Designing a minibinder against a bacterial DUF2190 family protein

An exposed tryptophan lies on a strand of the target, a bacterial DUF2190 family protein, beside a stretch of nonpolar side chains bordered by charged ones. An 81-residue minibinder is modelled against this surface. Every structure and outcome described here is computed, and none comes from a binding measurement.

Target sequence: MTALTESRYTRHREGTVTAHKVKGSTQIFKGGIVCADSTGHAVPGSDTAGQTFIGVAIEDADNSSGSDGDVNVRVMARGVFSFAKGGSITQADLGQPLYIVDDQTVAVVSTVTNDIQAGRLEGFDGTDVWLRIDLH

Starting binder: SLEERMRRLFEIFLELLGGSEEDFKQAVIEFFGLEELDEELQIFFEMQYDNFMKAASYGNREIMRRIIEAFFEFAMETIYN

Computed backbone of the complex, before any changes:
């Protein structure tokens, strides 16, 4: 074990940006919901058993021609973001958990199968909802 | 108080509507007494600025406030922890 002899970059781990290995044959788009699949690799979020929400992509990550982990994606794990509604989400749902339908769509629990929470409903604009994400 | 500072940041952002993203960034730098935004704070600023402008385009003042609250909390943790 060796103490540092020169400076290094140290990320703020309690913060918001983390890097994750992307699954093989997979493309992730900036602004999309990102999950870790059952093997711990980043994928576009979906209502799929074994996925865990890890954040919103801050960059495109194209591993469409690669193997597991050939590309990384950085994700934002906190903030207020807008997404499309999956099914009905109404004023009565304000403050309730919202669940992943796909990488741009969230819904209330009655609309989904695997109950993968991305955050809580903060409000509405146009055809979209505002989602508060807070993964400390 | 932290609440008063949070409200002031929101008021500053409201006053800057119609300006450039750079105007908002400089206001953040000045507000927190920084020389520049570090990488993580810059990334967070850019994403939440875009969301703030989207909420502003709808006139959704409550969501605008919530976005600034999330930003203020993150900035305080990043700068002082």
């Amino acid at each position: 074990m060796t103490a540092l002899t020169e400076s290094r970059y140290t990320r703020h781990r309690e913060g918001t940006v983390t890097a994750h290995k992307v699954k093989g044959s997979t493309q992730i788009f900036k602004g999309g919901i990102v999950c870790a699949d059952s093997t711990g690799h980043a994928v576009p979020g979906s209502d799929t058993a074994g996925q865990t929400f890890i954040g919103v992509a801050i960059e495109d990550a194209d591993n469409s021609s690669g193997s597991d982990g050939d590309v990384n994606v950085r994700v934002m794990a906190r903030g207020v973001f807008s997404f499309a509604k999956g099914g009905s989400i109404t004023q009565a749902d304000l403050g309730q958990p919202l669940y992943i339908v796909d990488d741009q769509t969230v819904a209330v629990v009655s609309t989904v199968t695997n109950d993968i929470q991305a955050g809580r409903l903060e409000g509405f604009d146009g055809t979209d909802v505002w989602l508060r994400i807070d993964l400390h | 108080s932290l609440e008063e500072r949070m409200r002031r940041l929101f008021e500053i952002f409201l006053e800057l509507l119609g300006g450039s993203e750079e105007d908002f960034k400089q206001a953040v730098i000045e507000f927190f007494g920084l020389e520049e935004l570090d990488e993580e704070l810059q990334i967070f600023f850019e994403m939440q600025y875009d969301n703030f402008m989207k909420a502003a385009s709808y006139g959704n003042r409550e969501i605008m406030r919530r976005i600034i609250e999330a930003f203020f909390e993150f900035a305080m943790e990043t700068i002082y922890n």

The binder presents helices 3 and 4 and the loop between them. Its N51, K54, A55, I63 and I67 surround the tryptophan, target W130, while its I43, F44 and M47 cover the patch around target I58, M76 and F81. Each variant is made from the running best, initially the starting binder, and compared with it. All mutations are in the binder.

Variant 1. With I43V+E77A, predicted affinity decreases sharply. In the starting binder, I43 on helix 3 rests against target I58, and E77 on helix 4 forms a salt bridge with target R78. Valine has less reach and alanine has no charge, so either loss could matter. The variant cannot be placed reliably on the target, leaving its new contacts unknown, and it is set aside.

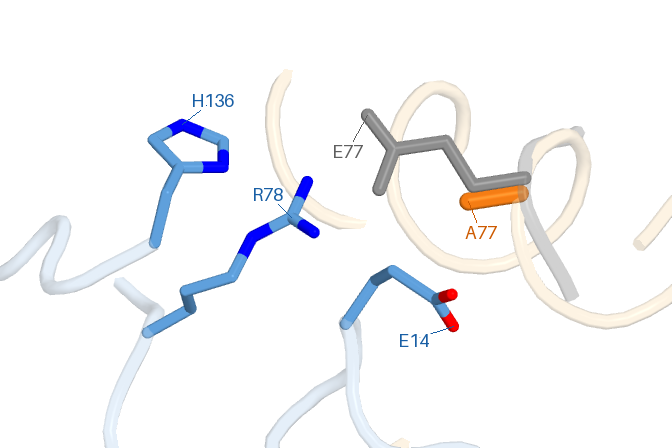
E77A is shown with the variant laid onto the earlier pose, the old side chain gray, the new one orange, and target E14, R78 and H136 blue. In every panel, a dashed line is a polar contact in that particular model; a bond that most other predictions lack is treated as absent in the text.

Variant 2. N51D+Y58S brings a large decrease in predicted affinity and is dropped. On helix 3, binder N51 hydrogen-bonds to the backbone of target V80 and touches W130, while binder Y58 lies over target D125 and G126. No dependable pose emerges. Aspartate may put a charge where water cannot easily stabilize it, and serine cannot cover the surface that a tyrosine ring does.

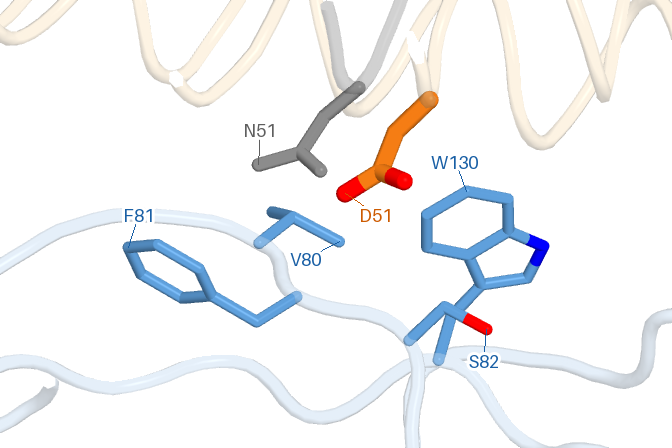
N51D is shown with target V80, F81, S82 and W130.

Variant 3. For F44Q+Q48Y, predicted affinity decreases, so the starting binder stays. Both positions are on helix 3: F44 contacts target T16 and M76, and Q48 only grazes target G79, V80 and F81. The pair effectively moves an aromatic ring one turn along the helix, where there may be little room for it. Without a trustworthy pose, that explanation is tentative.

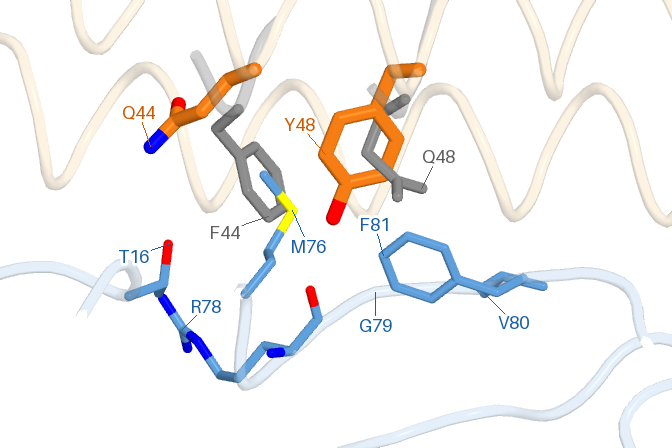
F44Q+Q48Y appears with target T16, M76, R78, G79, V80 and F81.

Variant 4. G19K+N81Q increases predicted affinity and becomes the running best. Both are loop positions that previously made no consistent contact with the target. Binder K19 still makes none, and Q81 merely brushes target R11. These contacts do not explain the gain.

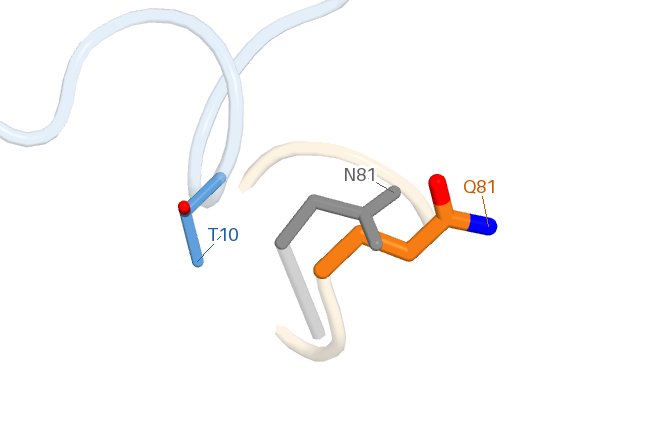
N81Q is drawn near target T10, with the old binder laid onto the new pose.

Variant 5. After A55H+I63M, predicted affinity decreases steeply, and neither mutation is kept. Binder A55 on helix 3 and I63 on helix 4 both touch target W130, with I63 also meeting target E122. The variant has no reliable placement. A histidine ring may crowd the tryptophan where alanine's methyl group fitted, although this pair cannot separate the two effects.

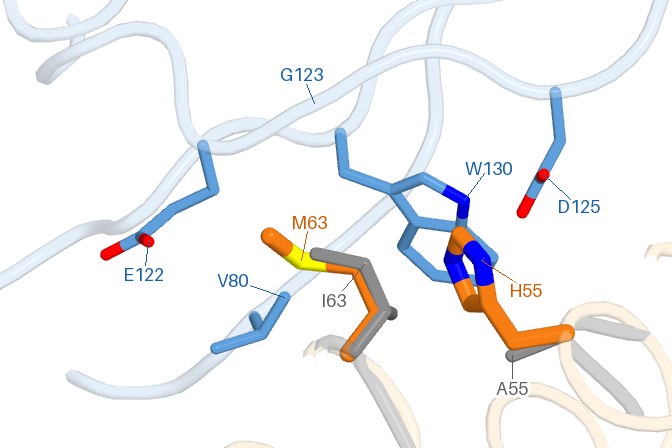
A55H+I63M is laid onto the earlier pose beside target V80, E122, G123, D125 and W130.

Variant 6. E40H+E73Q decreases predicted affinity and is discarded. In the running best, E40 on helix 3 forms a salt bridge with target R74, as E73 on helix 4 does with target R78. Afterwards, H40 only skims target R74, and Q73 only skims target R78 and R132. Losing negative charge opposite these arginines is a plausible cause.

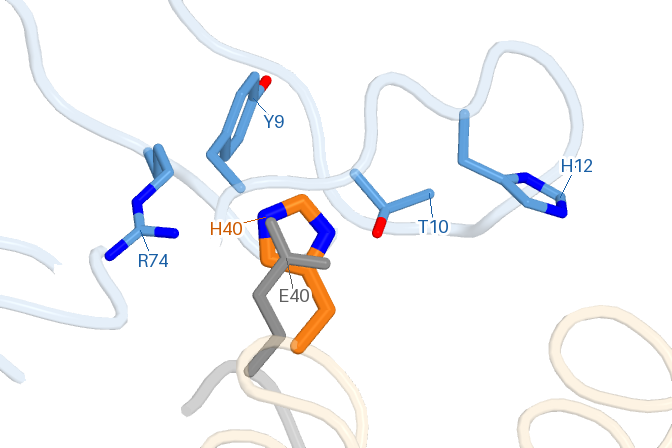
E40H is shown with target Y9, T10, H12 and R74.

Variant 7. With F44A alone, predicted affinity increases greatly, giving a new running best. This helix 3 position contacts target M76 both before and after, so a methyl group is enough to keep the contact. The phenyl ring may have been too bulky to let the helix settle against the target. Binder E73 also ends up near target D134, a like-charge pairing that is apparently tolerated.

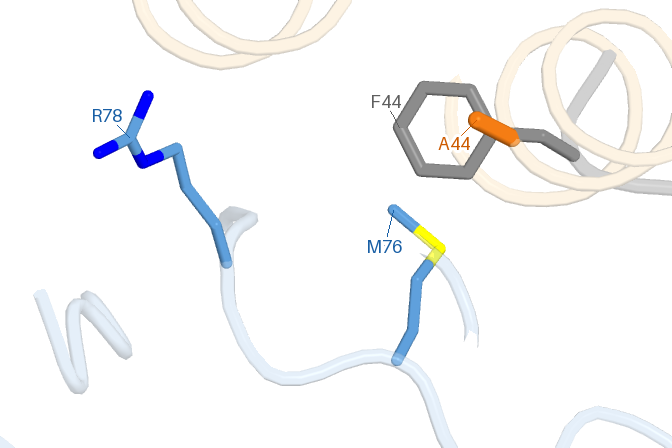
F44A appears beside target M76 and R78.

Variant 8. Q48F+I63M produces a large decrease in predicted affinity and is not carried forward. Binder position 48 still touches target M76, and position 63 still touches target E122 and W130. Elsewhere, binder E46 gains a salt bridge with target K30, but A44 loses target M76 and E73 moves away from target R132 and D134. A bulky ring at 48 may displace helix 3, though neither mutation is tested alone.

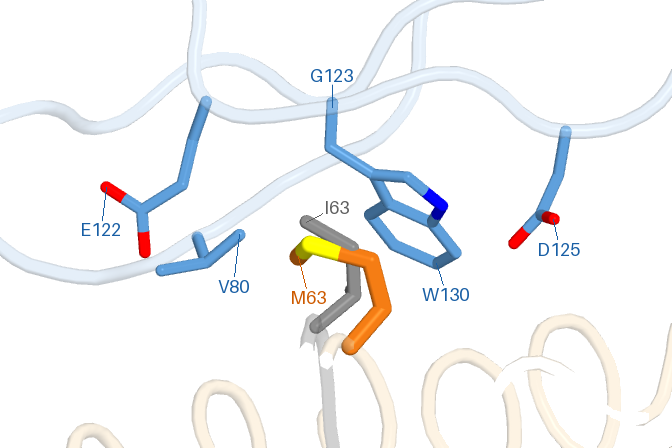
I63M is drawn with target V80, E122, G123, D125 and W130.

Variant 9. Under N51S+T78D, predicted affinity increases, and both mutations join the running best. Binder S51 keeps asparagine's hydrogen bond to the target V80 backbone and its contact with W130. On helix 4, T78 only grazed target T16, and D78 has no consistent partner. Serine may do the same job in less space, but the gain belongs to the pair.

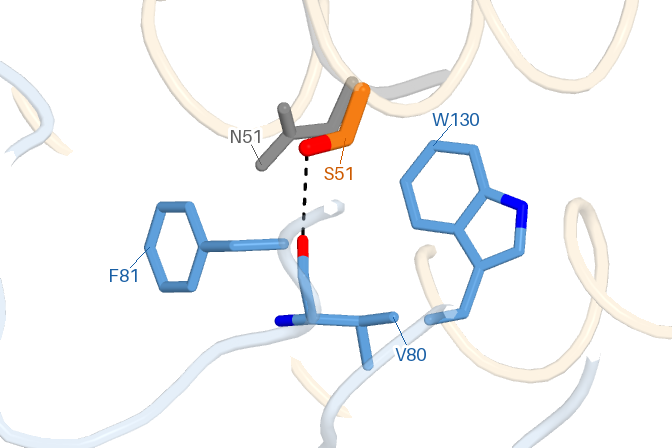
N51S is shown beside target V80, F81 and W130.

Variant 10. M47K+I63V decreases predicted affinity sharply, leaving the running best in place. Binder M47 on helix 3 sits among target I58, M76 and F81, while I63 meets target E122 and W130. No convincing pose is found for the variant. Burying lysine's charge in that nonpolar patch would probably be costly, and the shorter valine may also cover the tryptophan less well.

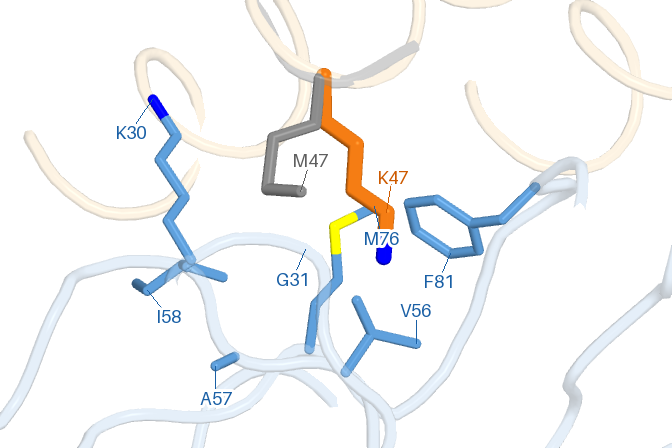
M47K is laid onto the earlier pose among target K30, G31, V56, A57, I58, M76 and F81.

Variant 11. With Q48M+I67V, predicted affinity decreases greatly, and the pair is dropped. In the running best, Q48 touches target M76 and G79 and hydrogen-bonds to the V80 backbone. Methionine lacks the amide for that bond and makes no lasting contact. On helix 4, shortening I67 to valine preserves contact with target V80 but gives up W130. Either loss could account for the result.

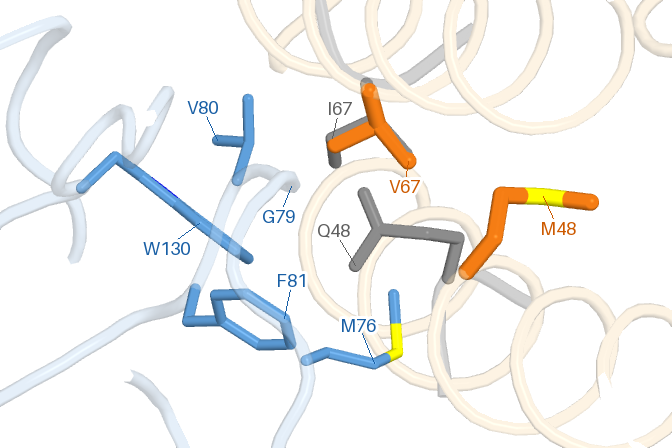
Q48M+I67V appears with target M76, G79, V80, F81 and W130.

Variant 12. I63M+D78E increases predicted affinity and becomes the running best. Binder M63 meets target E122 and W130 as isoleucine did, and position 78 remains without a regular partner. Binder I43 gains target V17, while M47 and Q48 lose target M76 and A70 loses target G79. These shifts offer no clear reason for the gain. Since methionine is acceptable at 63 here, A55H and Q48F become the likelier causes of the decreases in variants 5 and 8.

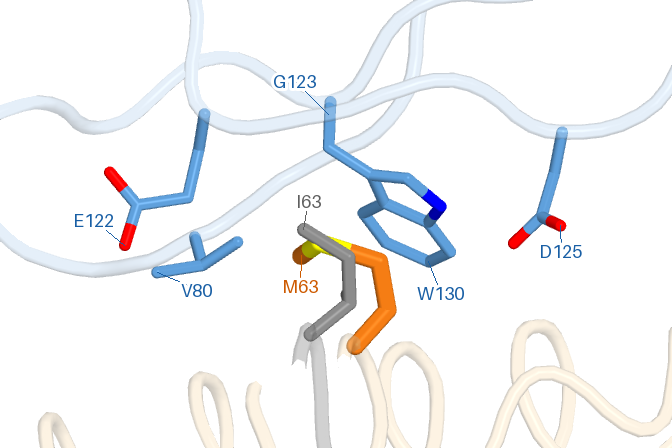
I63M is shown among target V80, E122, G123, D125 and W130.

Variant 13. For K54S+F74W, predicted affinity decreases steeply, and neither mutation is retained. Binder K54 on helix 3 hydrogen-bonds to target S82, lies against S82 and W130, and forms a salt bridge with D128. Serine keeps only the W130 contact. On helix 4, W74 adds target V17 and M76 to phenylalanine's contacts with T16 and R78, and binder M47 regains target M76. The added packing may fail to repay the lost lysine interactions, or the larger ring may itself fit poorly.

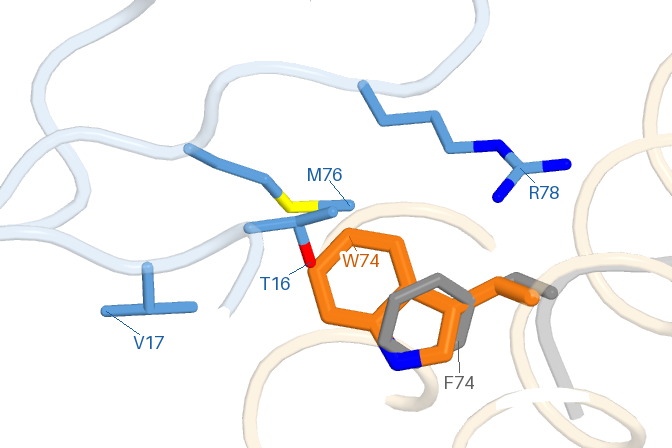
F74W is drawn with target T16, V17, M76 and R78.

Variant 14. K54N+A70I leads to a large decrease in predicted affinity and is set aside. Binder N54 retains the hydrogen bond to target S82 and the W130 contact, but loses the D128 salt bridge. On helix 4, I70 presses against target V80 and R132, which alanine scarcely reached, while binder F74 loses target R78. Together with variant 13, this suggests that lysine's charge and length matter, though both variants carry a second mutation.

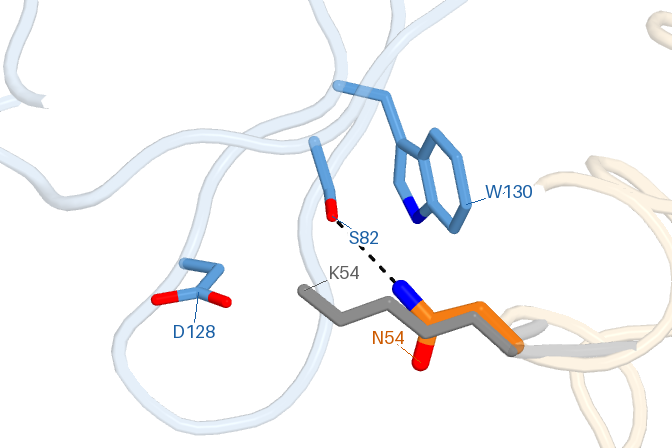
K54N appears beside target S82, D128 and W130.

Variant 15. After Y58H+R66G, predicted affinity decreases sharply, so the running best stands. Binder H58 touches and hydrogen-bonds to target D125 but no longer covers G126, and the binder's loop residue N60 loses its hold on D125. On helix 4, glycine gives up arginine's salt bridge with target E122 and may also loosen the helix. Its backbone hydrogen bond to target R132 apparently cannot compensate, even with new contacts from binder M47 to target M76 and binder A70 to target G79.

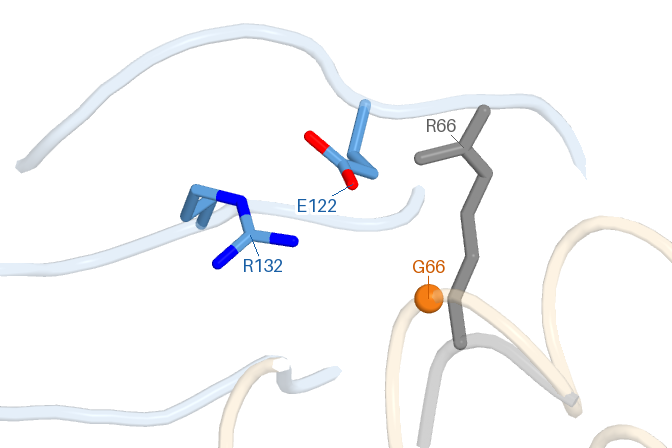
R66G is shown with target E122 and R132.

Variant 16. A70E+E73R leaves predicted affinity about the same and is not adopted. Both helix 4 positions previously made only glancing contacts. Binder E70 now rests against target R78 and V80 and forms salt bridges with R78 and R132, while binder M47 regains target M76. However, R73 brings a positive charge close to target R132, so attraction and repulsion may roughly cancel.

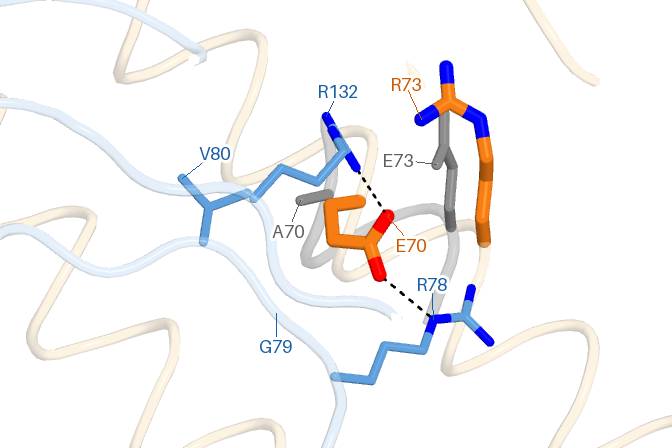
A70E+E73R is drawn with target R78, G79, V80 and R132.

Variant 17. With E78R, predicted affinity is essentially unchanged, and glutamate stays. Neither side chain at this helix 4 position contacts the target consistently, which may be why even a charge reversal matters so little.

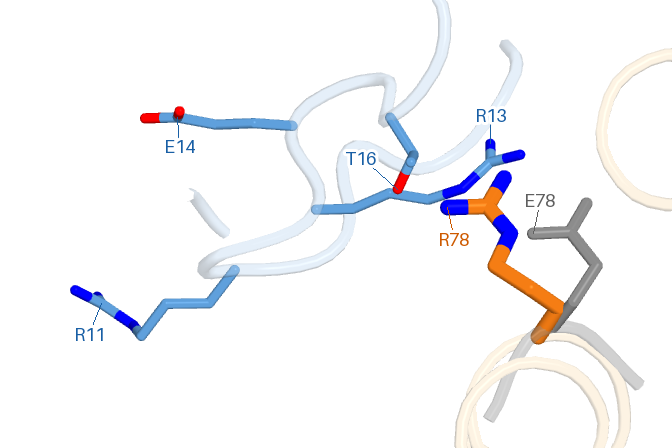
E78R appears with target R11, R13, E14 and T16.

The overall best is variant 12, which carries G19K+F44A+N51S+I63M+T78E+N81Q relative to the start. Its predicted affinity is far higher than the starting binder's, and its interface is modelled with confidence.

Final binder: SLEERMRRLFEIFLELLGKSEEDFKQAVIEFFGLEELDEELQIAFEMQYDSFMKAASYGNREMMRRIIEAFFEFAMEEIYQ

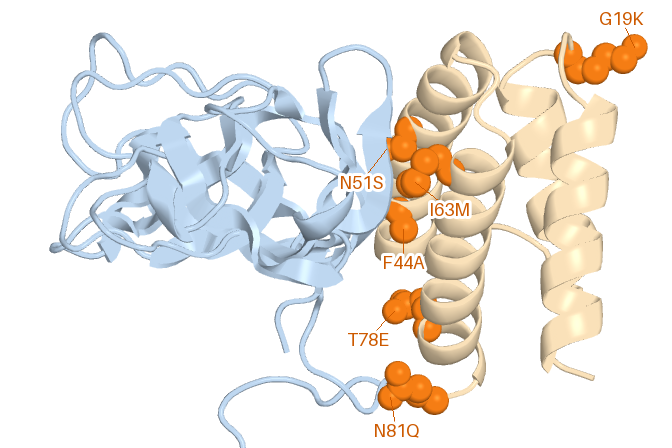
The whole final complex shows the target in pale blue and the binder in pale orange, with side chains that differ from the start as orange spheres.

The predictions favor a binder that fits closely around target W130, with a small, neutral hydrogen-bonding residue at 51, alanine at 55, and nonpolar side chains with enough reach at 63 and 67, such as methionine and isoleucine. Over target I58, M76 and F81, they favor binder I43 and M47 with a small residue at 44, where alanine gives the only gain traced to a single mutation. Binder Q48 and S51 supply hydrogen bonds to the target V80 backbone.

Around this core, the favored designs pair opposite charges: binder K54 and R66 face target D128 and E122, and binder E39 and E77 face target arginines. They also keep binder Y58 and N60 against target D125. The changes to avoid, with the caution that each was tested in a pair, are rings at 48 or 55, charges at 47 or 51, shorter side chains at 43, 58, 63 or 67, and removal of the surrounding salt bridges.